Designing a minibinder against a VapA/VapB family virulence-associated protein

The target is a VapA/VapB family virulence-associated protein from Gilvimarinus, and the sequence shown may be one domain of it.

Target sequence: MTAINEQPIRLATDFAKHCKGMLDASALSRAVQLLESTTENRLRTQTPLDAEGSLSSLIYYIKVRCCVAGGRCFSGRVWGQGLANSGTLCGDLYPAEGCSLDDVYCRTCEFTYTATPAYTAVYFFDFNELLLGHFQAGAVDKVYSAGKGEGGWR

Starting binder sequence: MSKNEKRVLKKIEHLNKILSQWKKDYKEVLKKHEEAGDEYDELVEQYRIEGEELEDFIDRNKRILKALQ

Modelled complex:
């Protein structure tokens, strides 16, 4: 008996910590619940979608990309100055419970990202800040960064 | 004012703050380009591109705000 499956719950805890102040309290709470639910369903039923992406630091924004294998590509910008992580991302896209891939493609207009020494995650939201899914990838750098921005799938 | 109107207005205010800083930075980079010549060509172009993108994002959010009102 092990606690190996506690890693999905850690993601929701990290999300709540790193996105505090970026979403209103009710939107944050709803997103945390969906992340917890999505990770539980991942163990049972949901097939993740292979994806690649990147973080790129420009002068006034960080550009975030996520491309689903055989599918569409997300592009988004976090406007603001400061040092940021840059690098390539390999991982998986997880639609939120109750959301299809088409929901993620068609409804995403906002996002947050969290980059830690252990992983990078990108969280996709509709206009009302409802979580539609997330991209889970490996680490790109040894520093912590997080941000909120706008983008979409093409 | 609705929650969504307040959020979009805050986005516009944030982008305008960055645009104000960009205007100062771009003026300074252009001055250095005139003094130092070609070694600033790529930097000037990158500032120009990001300024255009910044104005596009401001315009988009202004249209969204108008639609919410």
């Amino acid at each position: 008996m092990t606690a190996i499956n506690e890693q999905p719950i850690r993601l929701a805890t990290d999300f709540a910590k790193h996105c505090k102040g970026m979403l209103d309290a009710s939107a944050l709470s709803r997103a945390v619940q969906l992340l917890e639910s999505t990770t539980e369903n991942r163990l049972r039923t949901q097939t993740p979608l292979d994806a690649e992406g990147s973080l790129s630091s420009l002068i006034y924004y960080i550009k975030v990309r996520c491309c689903v294998a055989g599918g569409r590509c997300f592009s988004g910008r976090v406007w603001g100055q400061g040092l940021a992580n840059s690098g390539t991302l390999c991982g998986d896209l997880y639609p939120a419970e109750g959301c299809s891939l088409d929901d993620v493609y068609c409804r995403t207009c906002e996002f947050t990202y969290t980059a830690t020494p252990a992983y990078t995650a990108v969280y996709f939201f509709d206009f009302n800040e409802l979580l539609l899914g997330h991209f889970q990838a490996g680490a790109v750098d040894k520093v912590y960064s997080a941000g909120k921005g706008e983008g979409g799938w093409r | 004012m609705s929650k969504n109107e307040k959020r979009v207005l805050k986005k516009i205010e944030h982008l305008n703050k960055i645009l104000s800083q960009w205007k100062k930075d771009y003026k300074e980079v252009l001055k250095k380009h005139e003094e130092a010549g070609d070694e600033y060509d790529e930097l000037v172009e990158q500032y120009r591109i990001e300024g255009e993108e910044l104005e596009d994002f401001i315009d988009r959010n202004k249209r969204i705000l108008k639609a919410l009102q």

The structures and the binding outcomes described here all came from a predictive computer model; none of them was measured in a laboratory.

The first round swapped Glu42 to Asp. Glu42 sits on the binder's second helix and had no steady contact with the target in the starting design, which served as the first parent. After Glu42 to Asp, the predicted affinity for the target was about the same, so the parent stood. Asp42 made no steady contact either. The swap kept the negative charge and shortened the side chain by one carbon, at a place where the target probably feels little of either.

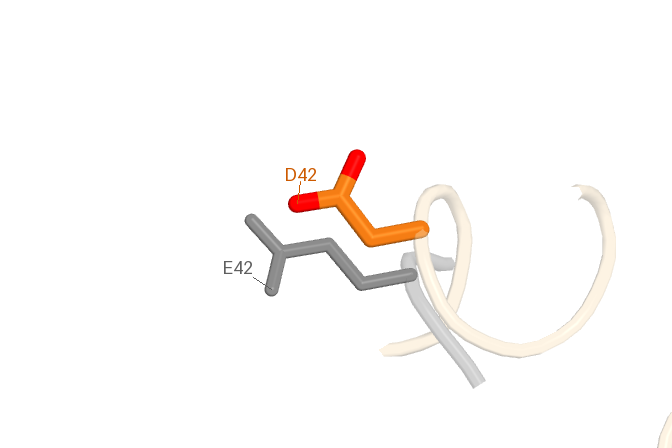
Close-up of Glu42 to Asp, with the old side chain in gray and the new one in orange; no target residue, which would be blue, is close enough to be drawn. Only one of the repeated predictions is pictured each time, with dashes for its possible hydrogen bonds; the description keeps to bonds found in a majority of the models.

The next round swapped Leu68 to Lys, near the end of the second helix. In the parent, Leu68 rested against the target's Phe127. For the Leu68 to Lys variant, the predicted strength of binding shrank, and the parent was kept. Lys68 had only a marginal contact with Phe127. Elsewhere, the binder's Val8 lost its contact with Phe127, Glu53 lost its packing on Tyr61, and Asn61 lost its hydrogen bond to Glu150. A likely reason is that a charged side chain is a poor replacement for a greasy one against an aromatic ring.

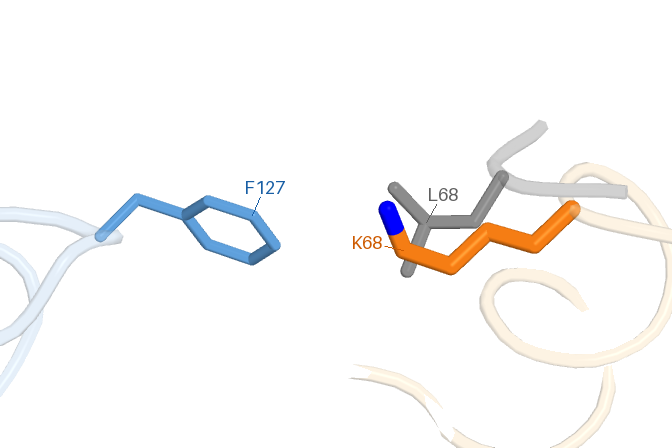
Close-up of Leu68 to Lys, with the target's Phe127.

Val8 to Ile came next, on the first helix. Val8 also packed against the target's Phe127. On the matter of Val8 to Ile, predicted binding was essentially unaffected, and the parent did not change. Ile8 still packed on Phe127, though the binder's Asn61 lost its hydrogen bond to Glu150. Both side chains are greasy and differ by a single carbon, which probably explains why the swap made so little difference.

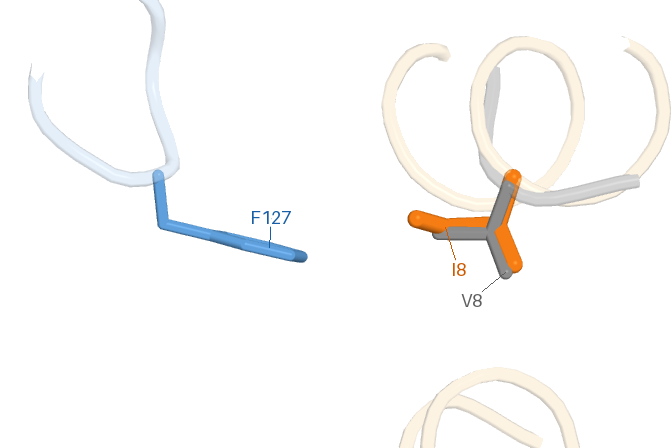
Close-up of Val8 to Ile, with the target's Phe127.

The fourth round swapped Phe57 to Glu in the second helix. Phe57 packed on three target residues: Arg77, Trp79 and Glu150. After Phe57 to Glu, the predicted affinity for the target was higher, and the variant became the new parent. Glu57 kept packing on Trp79 but lost the contacts with Arg77 and Glu150, and it placed a negative charge near the negative Glu150. The binder's Asn61 also lost its hydrogen bond to Glu150. On paper this is a poorer set of contacts, so they do not explain the gain.

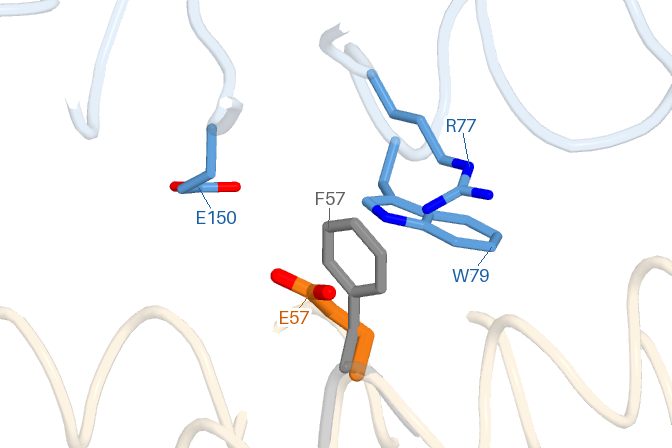
Close-up of Phe57 to Glu, with the target's Arg77, Trp79 and Glu150.

With Glu57 in place, the following round swapped Arg7 to His, near the start of the first helix. Arg7 formed salt bridges with the target's Glu110 and Glu129, packed on Glu129, and made a side-chain hydrogen bond to the backbone of Phe127, all despite the like charge of Lys148 nearby. For the Arg7 to His variant, the predicted strength of binding shrank greatly, and the parent was retained. His7 only grazed Glu110 and Lys148. Around it, the binder's Asn4 lost its hydrogen bond to Asn128, and Val8 and Ile64 lost their packing on Phe127. His is shorter than Arg and carries less positive charge at neutral pH, so it was probably a weak partner for two acids.

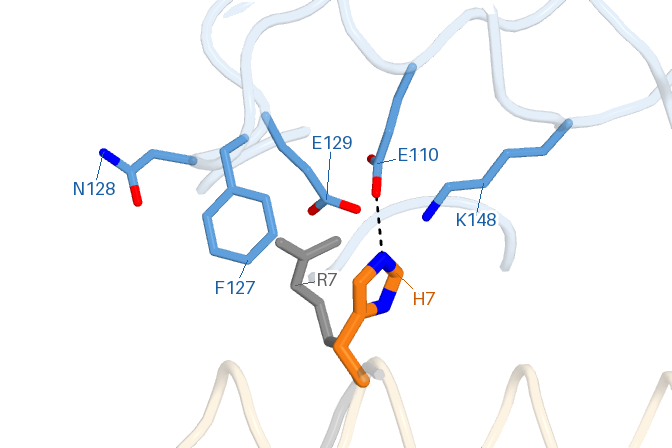
Close-up of Arg7 to His, with the target's Glu110, Phe127, Asn128, Glu129 and Lys148.

Asp25 to Val followed, toward the far end of the first helix. Asp25 packed on the target's Tyr60 and formed a hydrogen bond with it. On the matter of Asp25 to Val, predicted binding held at about the same level, so the parent stayed in place. Val25 made only slight contact with Tyr60, and the binder's Glu50 and Glu57 lost their packing on Tyr60 and Trp79 respectively. Val cannot form a side-chain hydrogen bond, so the one made by Asp25 was probably worth little overall.

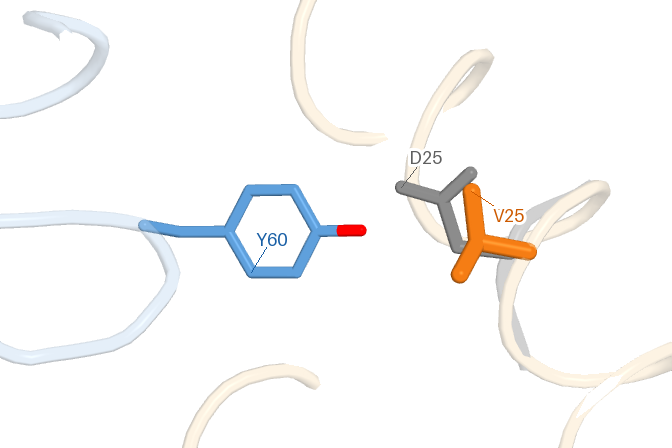
Close-up of Asp25 to Val, with the target's Tyr60.

The seventh round swapped Gln21 to Val, also on the first helix. Gln21 had only a glancing contact with the target's Tyr60. After Gln21 to Val, the predicted affinity for the target was about the same, and the parent carried on. Val21 touched Tyr60 just as lightly. Trading a polar side chain for a greasy one seems to matter little where the target is hardly engaged.

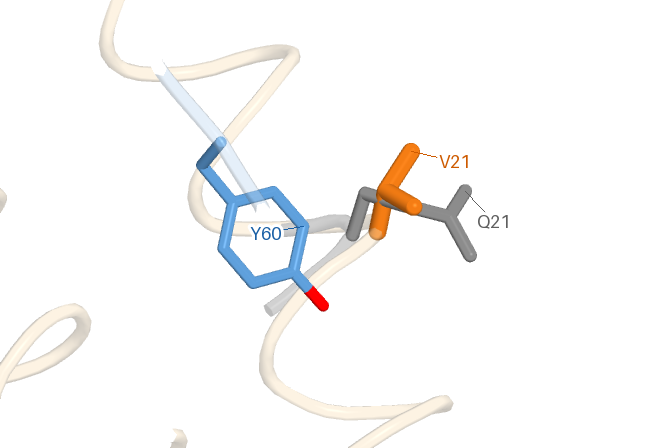
Close-up of Gln21 to Val, with the target's Tyr60.

Arg60 to Ile was tried next, on the second helix. In the current parent, Arg60 made no more than a faint contact with the target's Glu150. For the Arg60 to Ile variant, the predicted strength of binding shrank, and the parent was kept. Ile60 had no steady contact with the target. The binder's Glu53 gained packing on Arg77, while Val8 lost its packing on Phe127. Losing a positive charge in the neighborhood of an acid may have contributed, but such a faint contact does not fully account for the drop.

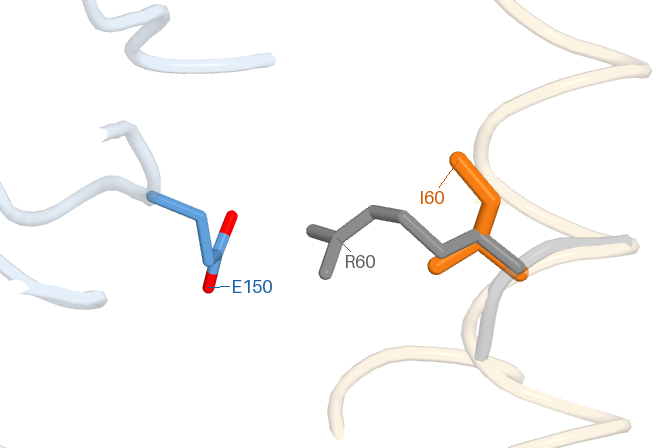
Close-up of Arg60 to Ile, with the target's Glu150.

The round after that swapped Lys11 to Arg, on the first helix. Lys11 formed salt bridges with the target's Glu110 and Glu150 and packed on Glu150. On the matter of Lys11 to Arg, predicted binding improved, and the variant was carried forward as the new parent, now with both Glu57 and Arg11. Arg11 kept both salt bridges and the packing, and the binder's Glu53 gained packing on Arg77. One plausible reason is that Arg's larger charged group suits a site with two acids, although the contacts at position 11 were the same in kind.

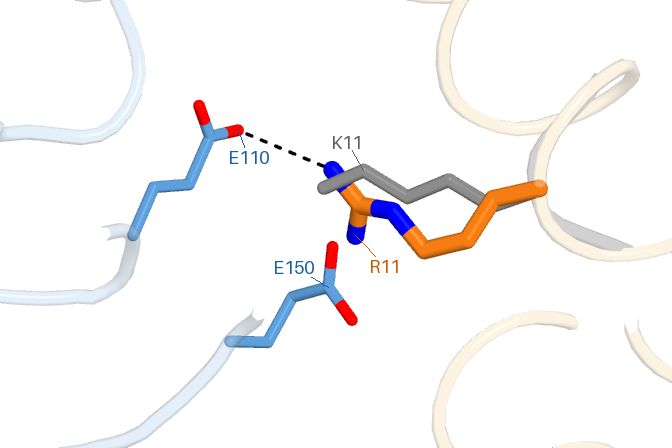
Close-up of Lys11 to Arg, with the target's Glu110 and Glu150.

His14 to Phe came next, in the middle of the first helix. The side chain of His14 made a hydrogen bond to the backbone of the target's Trp79. After His14 to Phe, the predicted affinity for the target was about the same, leaving the parent as it was. Phe14 gave up the hydrogen bond and packed on Trp79 instead. The binder's Ile18 lost its contact with Gly80, and Glu53 lost its packing on Arg77. Aromatic packing may have made up for the missing hydrogen bond.

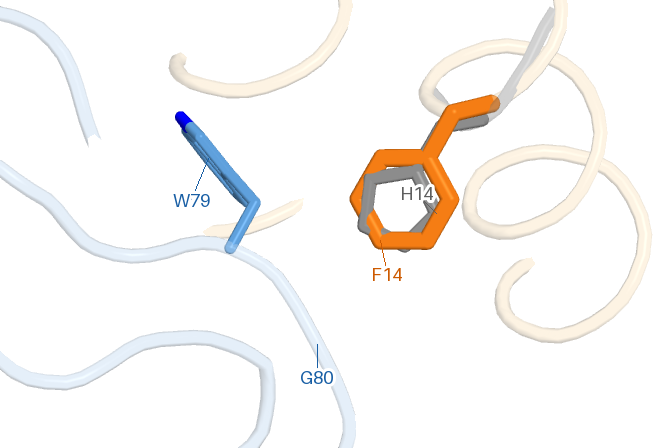
Close-up of His14 to Phe, with the target's Trp79 and Gly80.

The eleventh round swapped Tyr47 to Asn, on the second helix. Tyr47 packed on the target's Ile59 and Tyr60. For the Tyr47 to Asn variant, the predicted strength of binding fell sharply, and the parent remained. The model could not place this variant on the target with any confidence, so its contacts cannot be read. Asn is small and polar, and it probably could not replace the broad aromatic surface that Tyr offered to Ile59 and Tyr60.

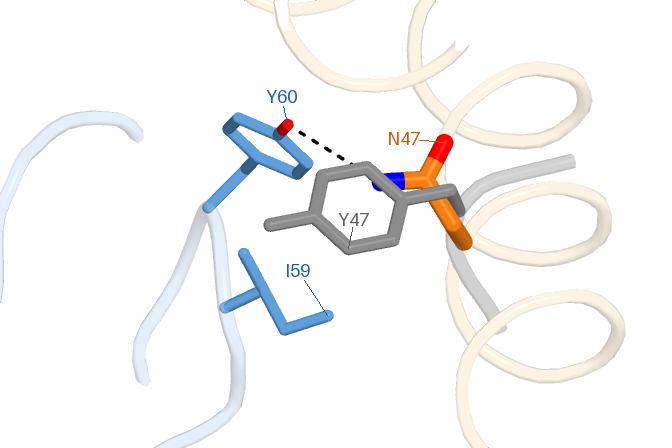
Close-up of Tyr47 to Asn, with the target's Ile59 and Tyr60.

Glu53 to Ser was next, also on the second helix. Glu53 formed a salt bridge with the target's Arg77 and a hydrogen bond with Tyr61, and it packed on Tyr61, Arg77 and Trp79. On the matter of Glu53 to Ser, predicted binding suffered, and the parent was not replaced. Ser53 kept only the packing on Trp79. Ser has no charge to offer Arg77, and that loss is the likeliest reason for the decline.

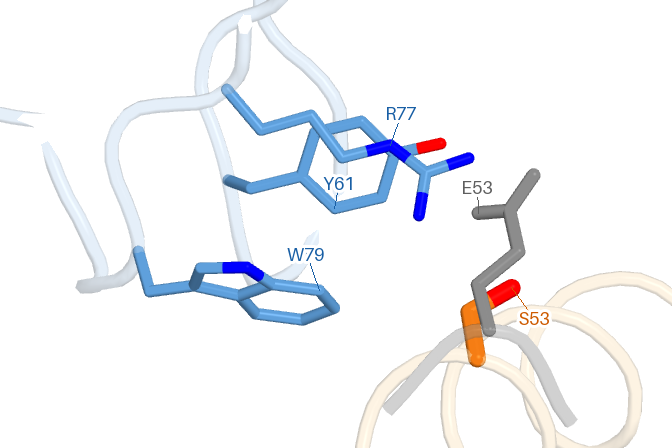
Close-up of Glu53 to Ser, with the target's Tyr61, Arg77 and Trp79.

The same position was then swapped from Glu53 to Asp, starting from the same parent and the same contacts with Tyr61, Arg77 and Trp79. After Glu53 to Asp, the predicted affinity for the target was about the same, so the parent stood. Asp53 kept the salt bridge with Arg77, the hydrogen bond with Tyr61, and the packing on Arg77 and Trp79, losing only the packing on Tyr61. Together with the Ser variant, this suggests that the negative charge at position 53 matters more than the exact length of the side chain.

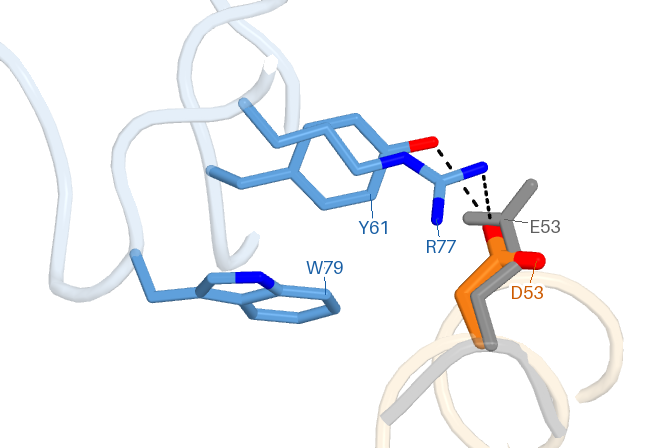
Close-up of Glu53 to Asp, with the target's Tyr61, Arg77 and Trp79.

Glu50 to Lys was the next swap, one helical turn before Glu53. Glu50 packed on the target's Leu58, Ile59, Tyr60 and Tyr61, and its side chain made hydrogen bonds to the backbone of Ile59 and Tyr60. For the Glu50 to Lys variant, the predicted strength of binding dropped heavily, and the parent was kept. No trustworthy placement on the target emerged, so there are no new contacts to describe. The swap reversed the charge of a side chain in the middle of a dense group of contacts, and Lys was probably unable to take over the role of Glu there.

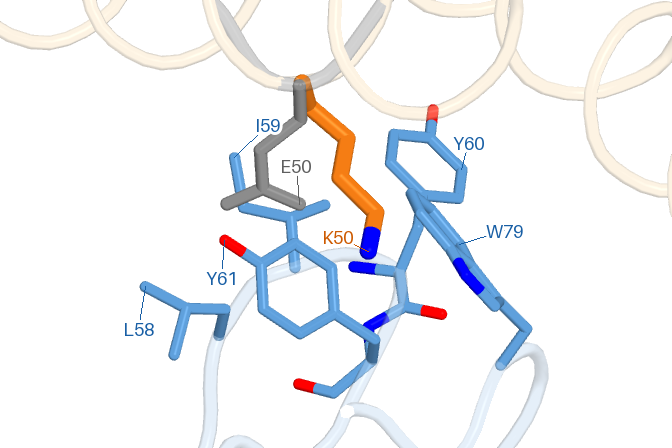
Close-up of Glu50 to Lys, with the variant laid onto the parent's pose and the target's Leu58, Ile59, Tyr60, Tyr61 and Trp79.

Position 14 was then revisited with His14 to Gln. As before, the parent's His14 made a side-chain hydrogen bond to the backbone of the target's Trp79. On the matter of His14 to Gln, predicted binding was more or less unaffected, and the parent continued. Gln14 made no steady contact, and the binder's Ile18 lost its packing on Gly80. Since neither Phe nor Gln kept the hydrogen bond and neither changed the outcome much, that bond probably contributes little.

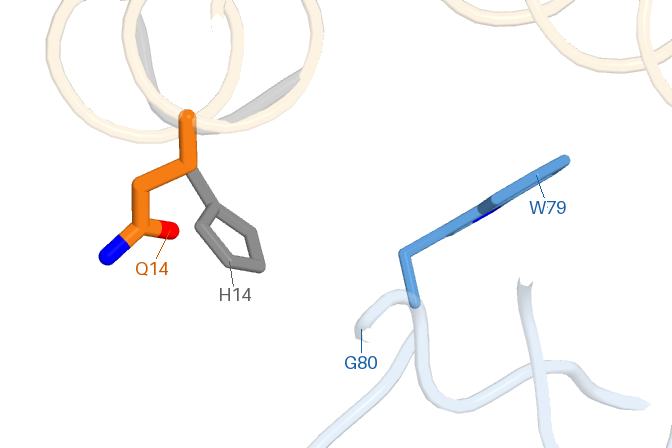
Close-up of His14 to Gln, with the target's Trp79 and Gly80.

Position 25 also came up again, with Asp25 to Asn. Asp25 packed on the target's Tyr60 and shared a hydrogen bond with it. After Asp25 to Asn, the predicted affinity for the target was about the same, and the parent did not change. Asn25 kept the hydrogen bond but lost the packing, and the binder's Glu50 lost its packing on Tyr60. With Val also neutral here, neither the charge nor the hydrogen bond seems to be essential.

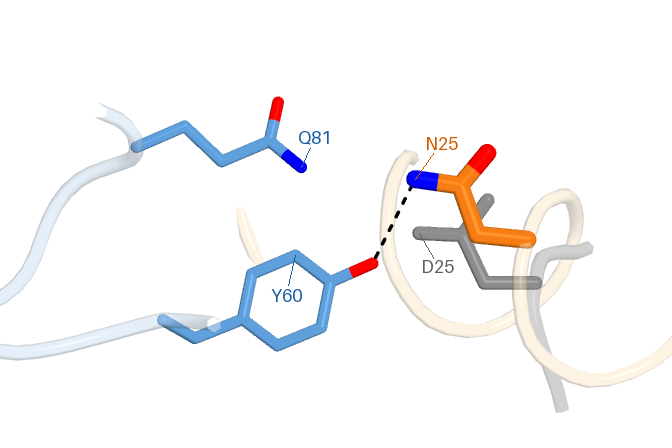
Close-up of Asp25 to Asn, with the target's Tyr60 and Gln81.

The seventeenth round swapped Leu15 to Val, on the first helix. Leu15 packed on the target's Trp79. For the Leu15 to Val variant, the predicted strength of binding shrank, and the parent was kept. Val15 still packed on Trp79. The binder's His14 gained packing on Trp79 and Leu54 gained packing on Tyr60, while Glu53 lost its packing on Arg77. Val is smaller than Leu and probably covers less of the Trp ring, though the gains elsewhere make this reading less certain.

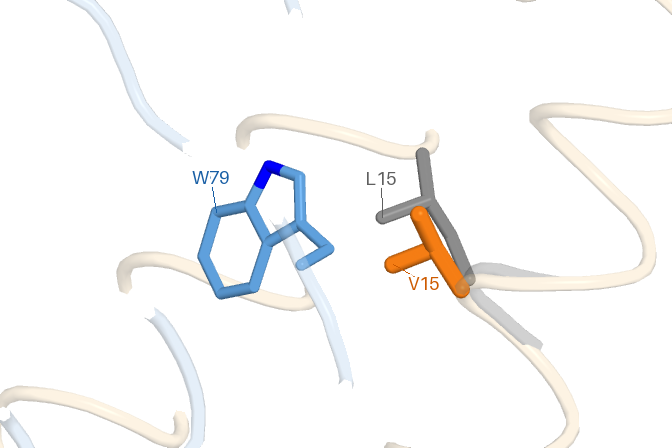
Close-up of Leu15 to Val, with the target's Trp79.

The best design overall was therefore the parent that carried Phe57 to Glu and Lys11 to Arg. Its predicted binding was far better than that of the starting design, and the model placed its interface with confidence.

Final binder sequence: MSKNEKRVLKRIEHLNKILSQWKKDYKEVLKKHEEAGDEYDELVEQYRIEGEELEDEIDRNKRILKALQ

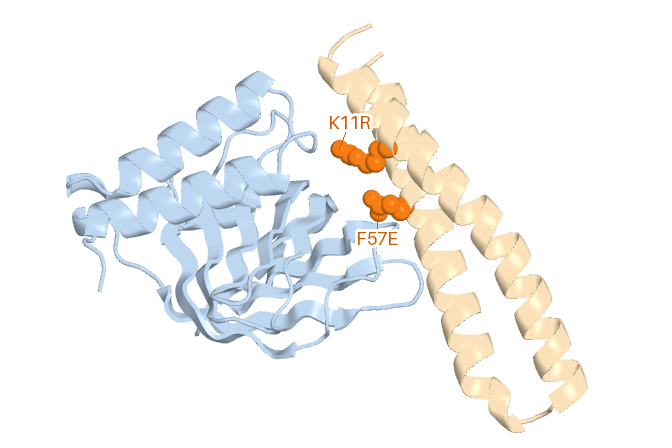
The whole final complex, with the target in pale blue, the binder in pale orange, and the side chains that differ from the start, Arg11 and Glu57, as orange spheres.

Taken together, the predictions favor a binder that matches two kinds of surface on this target. The first is acidic. Near Glu110, Glu129 and Glu150, the first helix is best served by long, positively charged side chains: Arg at position 7, where His was far worse, and Arg at position 11, where it outdid Lys. Arg60 on the second helix also seems worth keeping, although its contact is too faint to say why.

The second is aromatic and greasy. Phe127 favors greasy partners, with Val or Ile serving equally well at position 8 and Leu preferred to Lys at position 68. Trp79 favors Leu over the smaller Val at position 15. Tyr47 appears critical against Ile59 and Tyr60, at least when the alternative is Asn.

Between these surfaces, the second helix needs acids. Position 53 favors a negative charge facing Arg77, and either Glu or Asp will do. Position 50 favors Glu beside Ile59 and Tyr60, and Lys should be avoided there. Glu is also preferred to Phe at position 57, but the contacts do not show why, so that lesson should be applied with caution elsewhere. Positions 14, 21, 25 and 42 tolerated every swap tried, which makes them reasonable places to change the binder for other purposes. What the predictions advise against is removing charge opposite the target's charged residues, putting charge against Phe127, and trimming the side chains that cover its aromatic rings.